# Minibinder variants against Arabidopsis EXL6

The starting design is a 96-residue minibinder that rests two helices against a loop-rich face of Protein EXORDIUM-like 6 (EXL6) from Arabidopsis thaliana.

Starting design: SPEELRLYQLREMIIFLEIMIMVLEELVREAEELGDPELIKFAERFLELLERQIKELEEALKKLGVDPEVEEAKEKLEELKKRIEELRKKLEELKE

Target: REPPSQIPNGTLDLSLLWYGQFTPTQKERVHDFIESLNFDAKEGLDPKVSAWWKVVESYQERFEVKDIYRQKKSNRTVAPRIKVKVVRSYVDEKMKYGKELTMGNGEKLVETAIGNMSKVVPVVLLSAQVRAHGVGFCDGTCQHNALAKIKGQKEPRRYIMVSNPEVECPGECAWPFHTADKGPRGMTYQPASGEVGADALVIQLATGLADLATNPDLTKSLFKSETTPYNDDVKKNHESSSMYIVDPATKCTRVFGSGAFPGFTGRIRVDPITGGAFNSHGINHLKFLIPSIWDPKTKSCWTPM

The predicted pose of the binder on its target:
């Protein structure tokens, strides 16, 4: 089995494209979450969103396999930081390509998000009224990591597309803020932001960012599976007729705390003032519910609690 | 202070526990009405997790000093423990 691709270090520059109409809370929540990835001040409350991001950063230690003959195995105890920045935010409220996106139109949105910037990762965020075809949304997938061919460029460009699942498949992609499609019904929680569409969007963006950072070339995968954690009954391959590629965050989908099983998040917390469910803290004392990510050191899904 | 922060975080966990007990009470009621063995199995698994969480919270509260707010949290947890004990009894009857 080939070792995973080396994670980029330094800065991960994002170009956000907001396709359709979004609330101020959705926009603020995404920006606050992204800044919280960088927030590691000791005055901040634990567990931190940045502690979760440090698990992503720790994948840089996995390059020791590539160094077997020219230098000794890395003795680094602290992986280099990956600073996440939003370098552009573009809003298309009028939905230039309508509410029903083809794969081709989706790639044109990616091209728009890139613009003239040679080193950005485009992130296309779809509002609740938008349906994107051919990517598997609502059929085992809630965020999409892919490559797009861009006119005038020899190499395809990496992008993330994130659905907003409030309307079409909330039981799959907005859980636990909506009743789950799997497991016992009736298990729901309030979003810490007060908006299902804001906190569910953060969950899916978090998964997409972690999977991108741990497999930046889409050429290697740590795991392969006949099913996704979102839907054990669906064996789907949106790329080919073979197995799903399962990256470290996707492997731990629907795990938010220790003791999780289908229909139960695991141990999390509830804010006594707002009633919102959360498992981590970010900037400005904000509380977030973020998914787990596979920790290669413990060979388990890392949970904040 | 560090003890005040710890108490606040334990209260966050106690509120989570209370919500989960209310969900479990509804599930047990539904399982009784429908006779659904899958609901009974899920309720039993869920109850075991909540019982462990109660013991952990009791232990954590014992480590805090004497304070009216700590005693209030202990009283709340004792109330929840009684509700879980009642759910255990009901669930054992349904398995008959």
């Amino acid at each position: 089995r080939e070792p995973p691709s080396q994670i980029p270090n330094g800065t991960l520059d994002l170009s956000l494209l907001w396709y359709g109409q979004f609330t101020p809370t959705q926009k603020e929540r995404v920006h606050d979450f992204i800044e919280s990835l960088n927030f590691d001040a000791k005055e901040g409350l634990d567990p931190k969103v940045s502690a979760w991001w440090k698990v992503v950063e720790s994948y840089q230690e996995r390059f020791e396999v590539k160094d077997i003959y020219r230098q000794k195995k890395s003795n680094r105890t602290v992986a280099p930081r990956i600073k996440v920045k939003v370098v552009r935010s573009y809003v298309d409220e009028k939905m230039k390509y309508g509410k029903e996106l083809t794969m081709g139109n989706g790639e044109k949105l990616v091209e728009t998000a890139i613009g003239n910037m040679s080193k950005v990762v485009p992130v296309v965020l779809l509002s609740a009224q938008v349906r994107a075809h051919g990517v598997g949304f609502c059929d085992g997938t809630c965020q999409h990591n892919a490559l797009a061919k861009i006119k005038g460029q020899k190499e395809p460009r990496r992008y993330i597309m994130v659905s907003n699942p409030e309307v079409e498949c909330p039981g799959e992609c907005a859980w636990p803020f909506h009743t789950a499609d799997k497991g016992p019904r009736g298990m729901t929680y309030q979003p810490a932001s007060g908006e299902v569409g804001a906190d569910a969007l953060v969950i899916q963006l978090a998964t997409g960012l972690a999977d991108l950072a741990t497999n930046p070339d889409l050429t290697k995968s740590l795991f392969k599976s006949e099913t996704t954690p979102y839907n054990d009954d669906v064996k789907k391959n949106h790329e080919s007729s073979s197995m799903y590629i399962v990256d470290p965050a996707t492997k731990c989908t629907r795990v938010f705390g220790s003791g999780a099983f289908p229909g139960f998040t695991g141990r999390i917390r509830v804010d006594p003032i707002t009633g919102g469910a959360f498992n981590s803290h970010g900037i400005n004392h904000l509380k977030f519910l973020i998914p787990s990510i596979w920790d290669p050191k413990t060979k388990s899904c890392w949970t904040p609690m | 202070s560090p003890e005040e922060l710890r108490l606040y975080q334990l209260r966050e966990m106690i509120i989570f526990l209370e919500i989960m007990i209310m969900v479990l009470e509804e599930l047990v009621r539904e399982a009784e009405e429908l006779g659904d063995p899958e609901l009974i199995k899920f309720a039993e698994r869920f109850l075991e997790l909540l019982e462990r969480q109660i013991k952990e919270l009791e232990e954590a509260l014992k480590k805090l000093g004497v304070d009216p707010e700590v005693e209030e949290a202990k009283e709340k947890l004792e109330e929840l423990k009684k509700r879980i004990e009642e759910l255990r009894k009901k669930l054992e009857e349904l398995k008959e």

On helix 1, binder F16 and M20 meet a hydrophobic patch around target Y189 and F264, while binder E12 pairs with target R269 and K287. Helix 2 covers the target loop bearing F261 and F264. All structures and effects on binding are computed estimates, untested by experiment.

Each variant is built on the best design so far, the incumbent, and compared with it. Changes are always in the binder.

## 1. Positions 12 and 46

The changes are E to Y at position 12 and F to L at position 46. Besides its salt bridges, binder E12 makes a backbone hydrogen bond with target V270, while binder F46 touches target M187 and F264. If both are introduced, the predicted verdict for binding is impairment.

The variant cannot be placed reliably, and the starting design stays. Losing the acidic side chain may matter, but either change could be responsible.

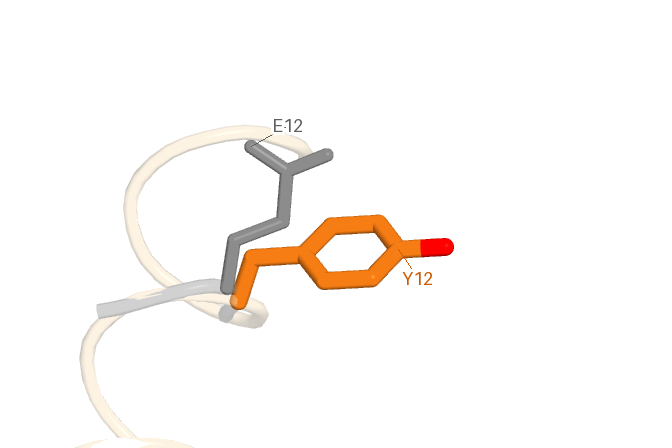
E to Y at position 12, with the old binder overlaid on the new pose, the old side chain gray, the new one orange and no target residue (otherwise blue) within drawing range. Each close-up shows one of several predicted models, with close polar atoms joined by dashes; the text follows the consensus of the predictions, so the two can differ.

## 2. Positions 8 and 56

Y to A at position 8 removes a ring that touches target P272 and hydrogen-bonds to K287. E to M at position 56 removes a salt bridge to target R267. Introduced together, they give a predicted affinity that is roughly conserved.

Binder A8 has no persistent contact, and M56 only grazes target R267. The old polar interactions seem dispensable, perhaps because water competes for them. Neither change is kept.

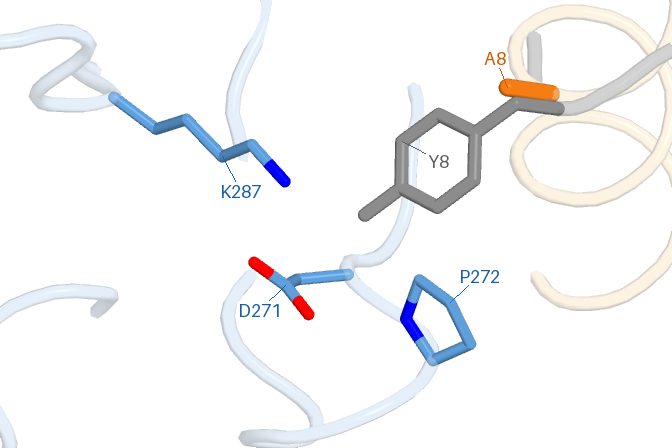
Y to A at position 8, with target D271, P272 and K287.

## 3. Positions 15 and 46

This variant combines I to Y at position 15, beside target V270 and P272, with F to I at position 46, against target M187 and F264. The binder bearing both is predicted to outperform the incumbent by far, and replaces it.

Binder Y15 adds target D271 to the old contacts, and binder I46 lies against target F261 and F264. The broad tyrosine may cover more surface, or the smaller isoleucine may let helix 2 settle, but their contributions cannot be separated.

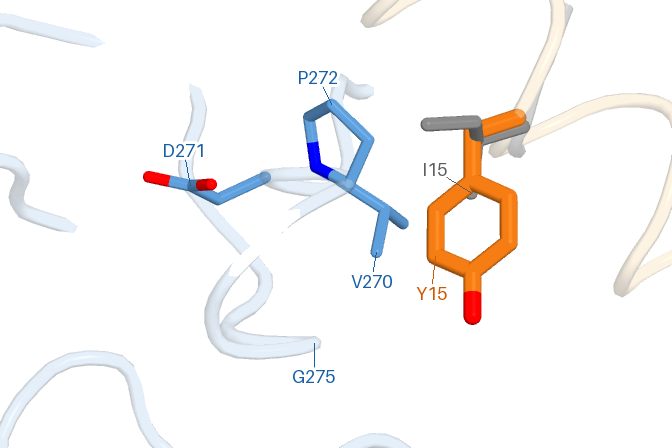
I to Y at position 15, with target V270, D271, P272 and G275.

## 4. Position 13

M to W at position 13 replaces a side chain touching target R269 and M305. Here the modelled binder roughly matches the incumbent in binding, so methionine stays.

The indole lies against target R267 and R269, but binder E12 loses its salt bridge to target R269 and its backbone bond to V270. Gains and losses plausibly cancel.

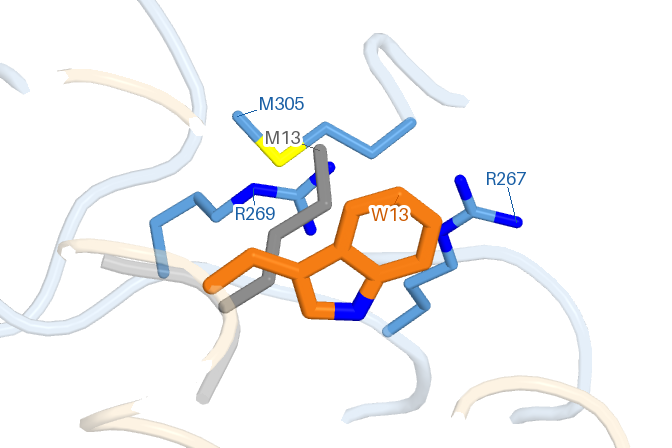
M to W at position 13, with target R267, R269 and M305.

## 5. Position 16

F to M at position 16 replaces a ring nestled among target Y189, F264, R267, I268 and V270. If this is engineered in, the target is expected to find the binder a far looser partner.

No dependable pose emerges, and phenylalanine stays. A thin, flexible methionine probably cannot fill this hydrophobic site as a flat ring does.

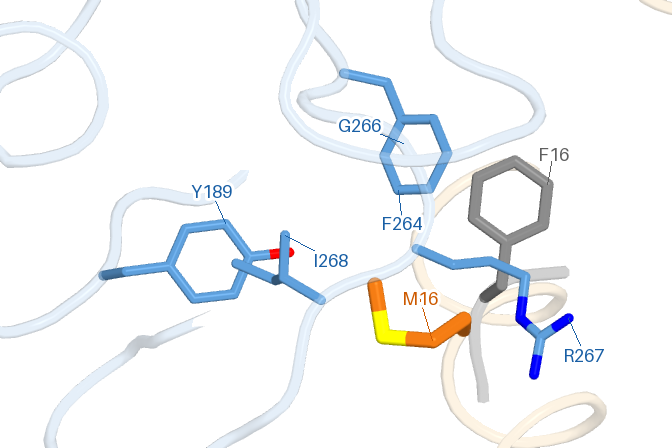
F to M at position 16, with the old binder overlaid on the new pose, near target Y189, F264, R267 and I268.

## 6. Positions 15 and 46

Y to I at position 15 removes the ring lying along target V270, D271 and P272. I to W at position 46 enlarges a residue touching target F261 and F264. If both are introduced, the computed verdict is severe impairment, so neither is kept.

The binder's placement becomes uncertain. Since the starting design docks with isoleucine at position 15, crowding by tryptophan is a reasonable suspect, though losing tyrosine may also contribute.

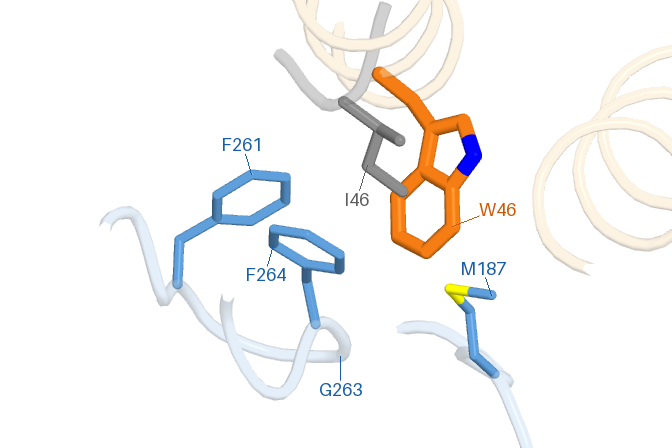
I to W at position 46, with target M187, F261, G263 and F264.

## 7. Position 53

Q to L at position 53 alters a helix 2 residue resting against target R267. Introduced into the binder, it gives a predicted affinity that is improved, and it is carried forward.

Leucine only brushes target R267, so the contacts do not explain the gain. It may help stabilize the helix.

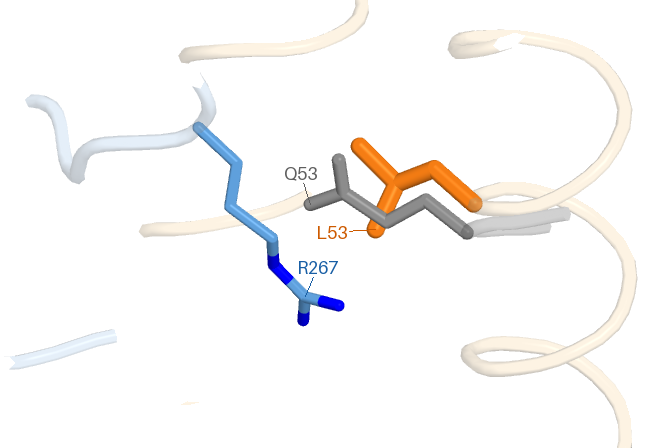
Q to L at position 53, with target R267.

## 8. Position 45

R to H at position 45 shortens a side chain lying against target F261. The binder bearing it is predicted to underperform the incumbent, so arginine stays.

Histidine still touches target F261, and no lost contact explains the drop. A long, positively charged chain may suit this spot better than a mostly neutral ring.

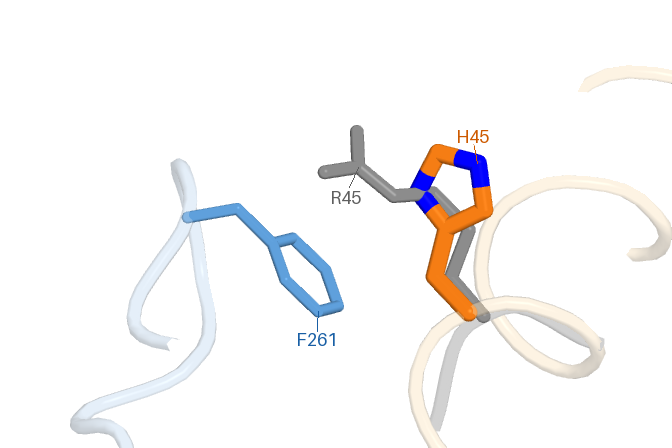
R to H at position 45, with target F261.

## 9. Position 23

V to H at position 23 replaces a small hydrophobic residue touching target M187. Here the modelled binder outperforms the incumbent in binding and takes its place.

Histidine keeps that contact and hydrogen-bonds to the backbone of target G186 and T188. These bonds, unavailable to a valine side chain, probably outweigh losses elsewhere, including the salt bridge from binder E30 to target R185.

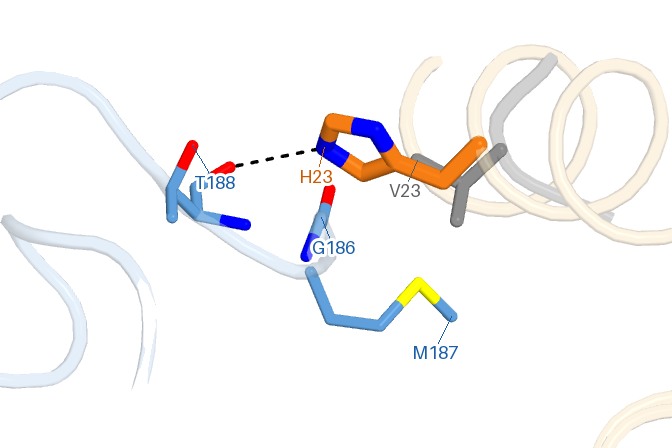
V to H at position 23, with target G186, M187 and T188.

## 10. Position 45

The change is R to K at position 45, where arginine now pairs with target D233 as well as touching F261. With lysine engineered in, the target is expected to find an essentially unchanged partner.

Lysine keeps the contact with target F261 without the salt bridge, suggesting that a long, cationic chain matters more than that particular pairing. Arginine stays.

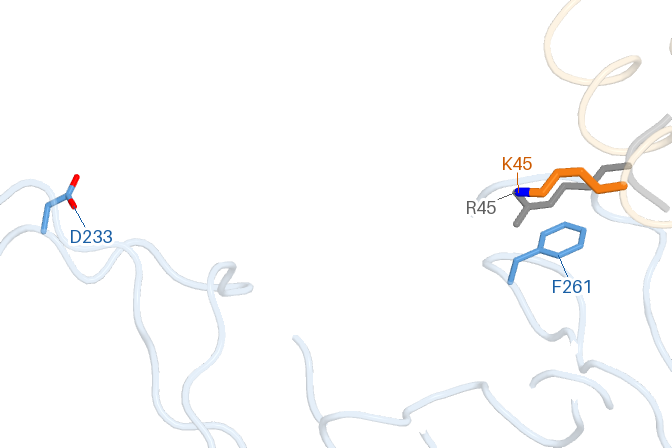
R to K at position 45, with target D233 and F261.

## 11. Position 49

L to M at position 49 alters a residue touching target F264. If it is introduced, the predicted verdict for binding is no appreciable change, and leucine stays.

Methionine also reaches target G259 and R267, but binder Q9 loses contact with target D46 and R269. Those losses, or the cost of ordering a flexible chain, may offset the added reach.

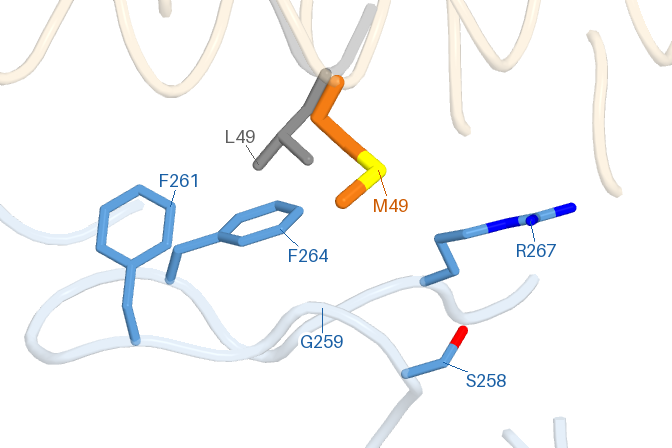
L to M at position 49, with target G259, F261, F264 and R267.

## 12. Position 49

L to W at position 49 puts a large ring where leucine meets target F264. Introduced into the binder, it gives a computed affinity that is improved, making this variant the incumbent.

Tryptophan spreads over target F264, G266 and R267 and hydrogen-bonds to the backbone of G259. Its rigid face and ring NH, which leucine and methionine both lack, likely account for the gain.

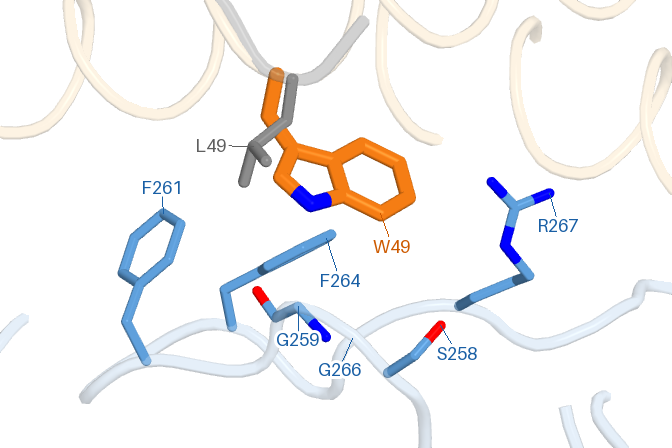
L to W at position 49, with target G259, F264, G266 and R267.

## 13. Positions 15 and 24

Y to Q at position 15 removes the ring on target V270, D271 and P272. L to W at position 24 enlarges a residue that scarcely reaches target M187. The binder bearing both is predicted to fall far short of the incumbent, and neither is kept.

No reliable binding arrangement is found. Lost aromatic packing is a plausible cause, but the added bulk at position 24 could equally interfere.

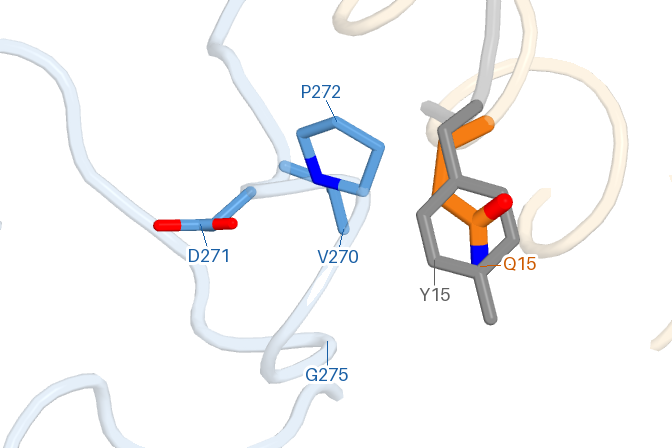
Y to Q at position 15, with target V270, D271, P272 and G275.

## 14. Positions 13 and 19

M to E at position 13, beside target R267 and R269, comes with I to L at position 19, against target Y189. Here the modelled binder about matches the incumbent, which stays.

Binder E13 forms salt bridges with both arginines, and binder L19 touches target V270 instead. Binder E12 loses its bridge to target R269, so the new charge may largely redistribute existing pairing.

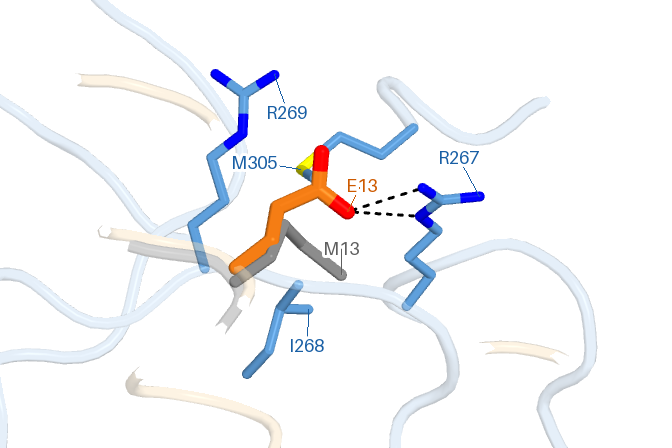
M to E at position 13, with target R267, I268, R269 and M305.

## The best design and what EXL6 favors

Variant 12 is the best overall, with predicted binding far better than the start. It carries Y15, H23, I46, W49 and L53.

Final design: SPEELRLYQLREMIYFLEIMIMHLEELVREAEELGDPELIKFAERILEWLERLIKELEEALKKLGVDPEVEEAKEKLEELKKRIEELRKKLEELKE

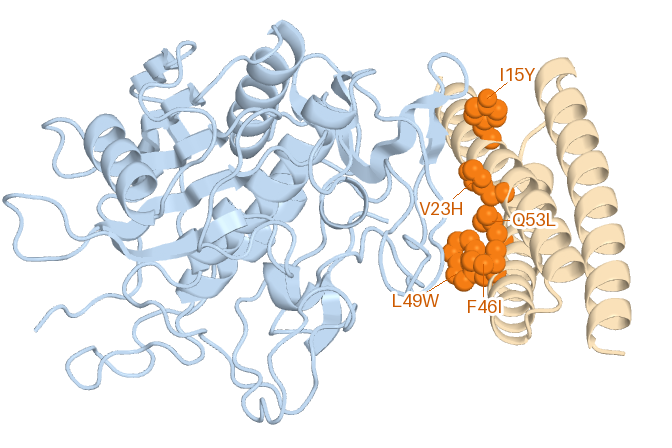
The whole final complex, with the target pale blue, the binder pale orange and side chains that differ from the start as orange spheres.

On helix 1, the predictions favor phenylalanine at position 16, flanked by binder M20, in the patch around target Y189 and F264. They also favor side chains that pack while hydrogen-bonding to the target's loop backbone: histidine at position 23 and tryptophan at 49. Position 45 does best with arginine or lysine, and leucine helps at 53 for reasons the contacts leave open. Glutamate at 12, tyrosine at 15 and isoleucine at 46 are supported too, though only by paired changes.

The predictions argue against methionine at 16 and histidine at 45 and, less separably, against removing the ring at 15 or placing tryptophan at 24 or 46. Positions 8, 13, 19 and 56 tolerate the changes tried, and extra salt bridges to the target's arginines bring no evident predicted gain.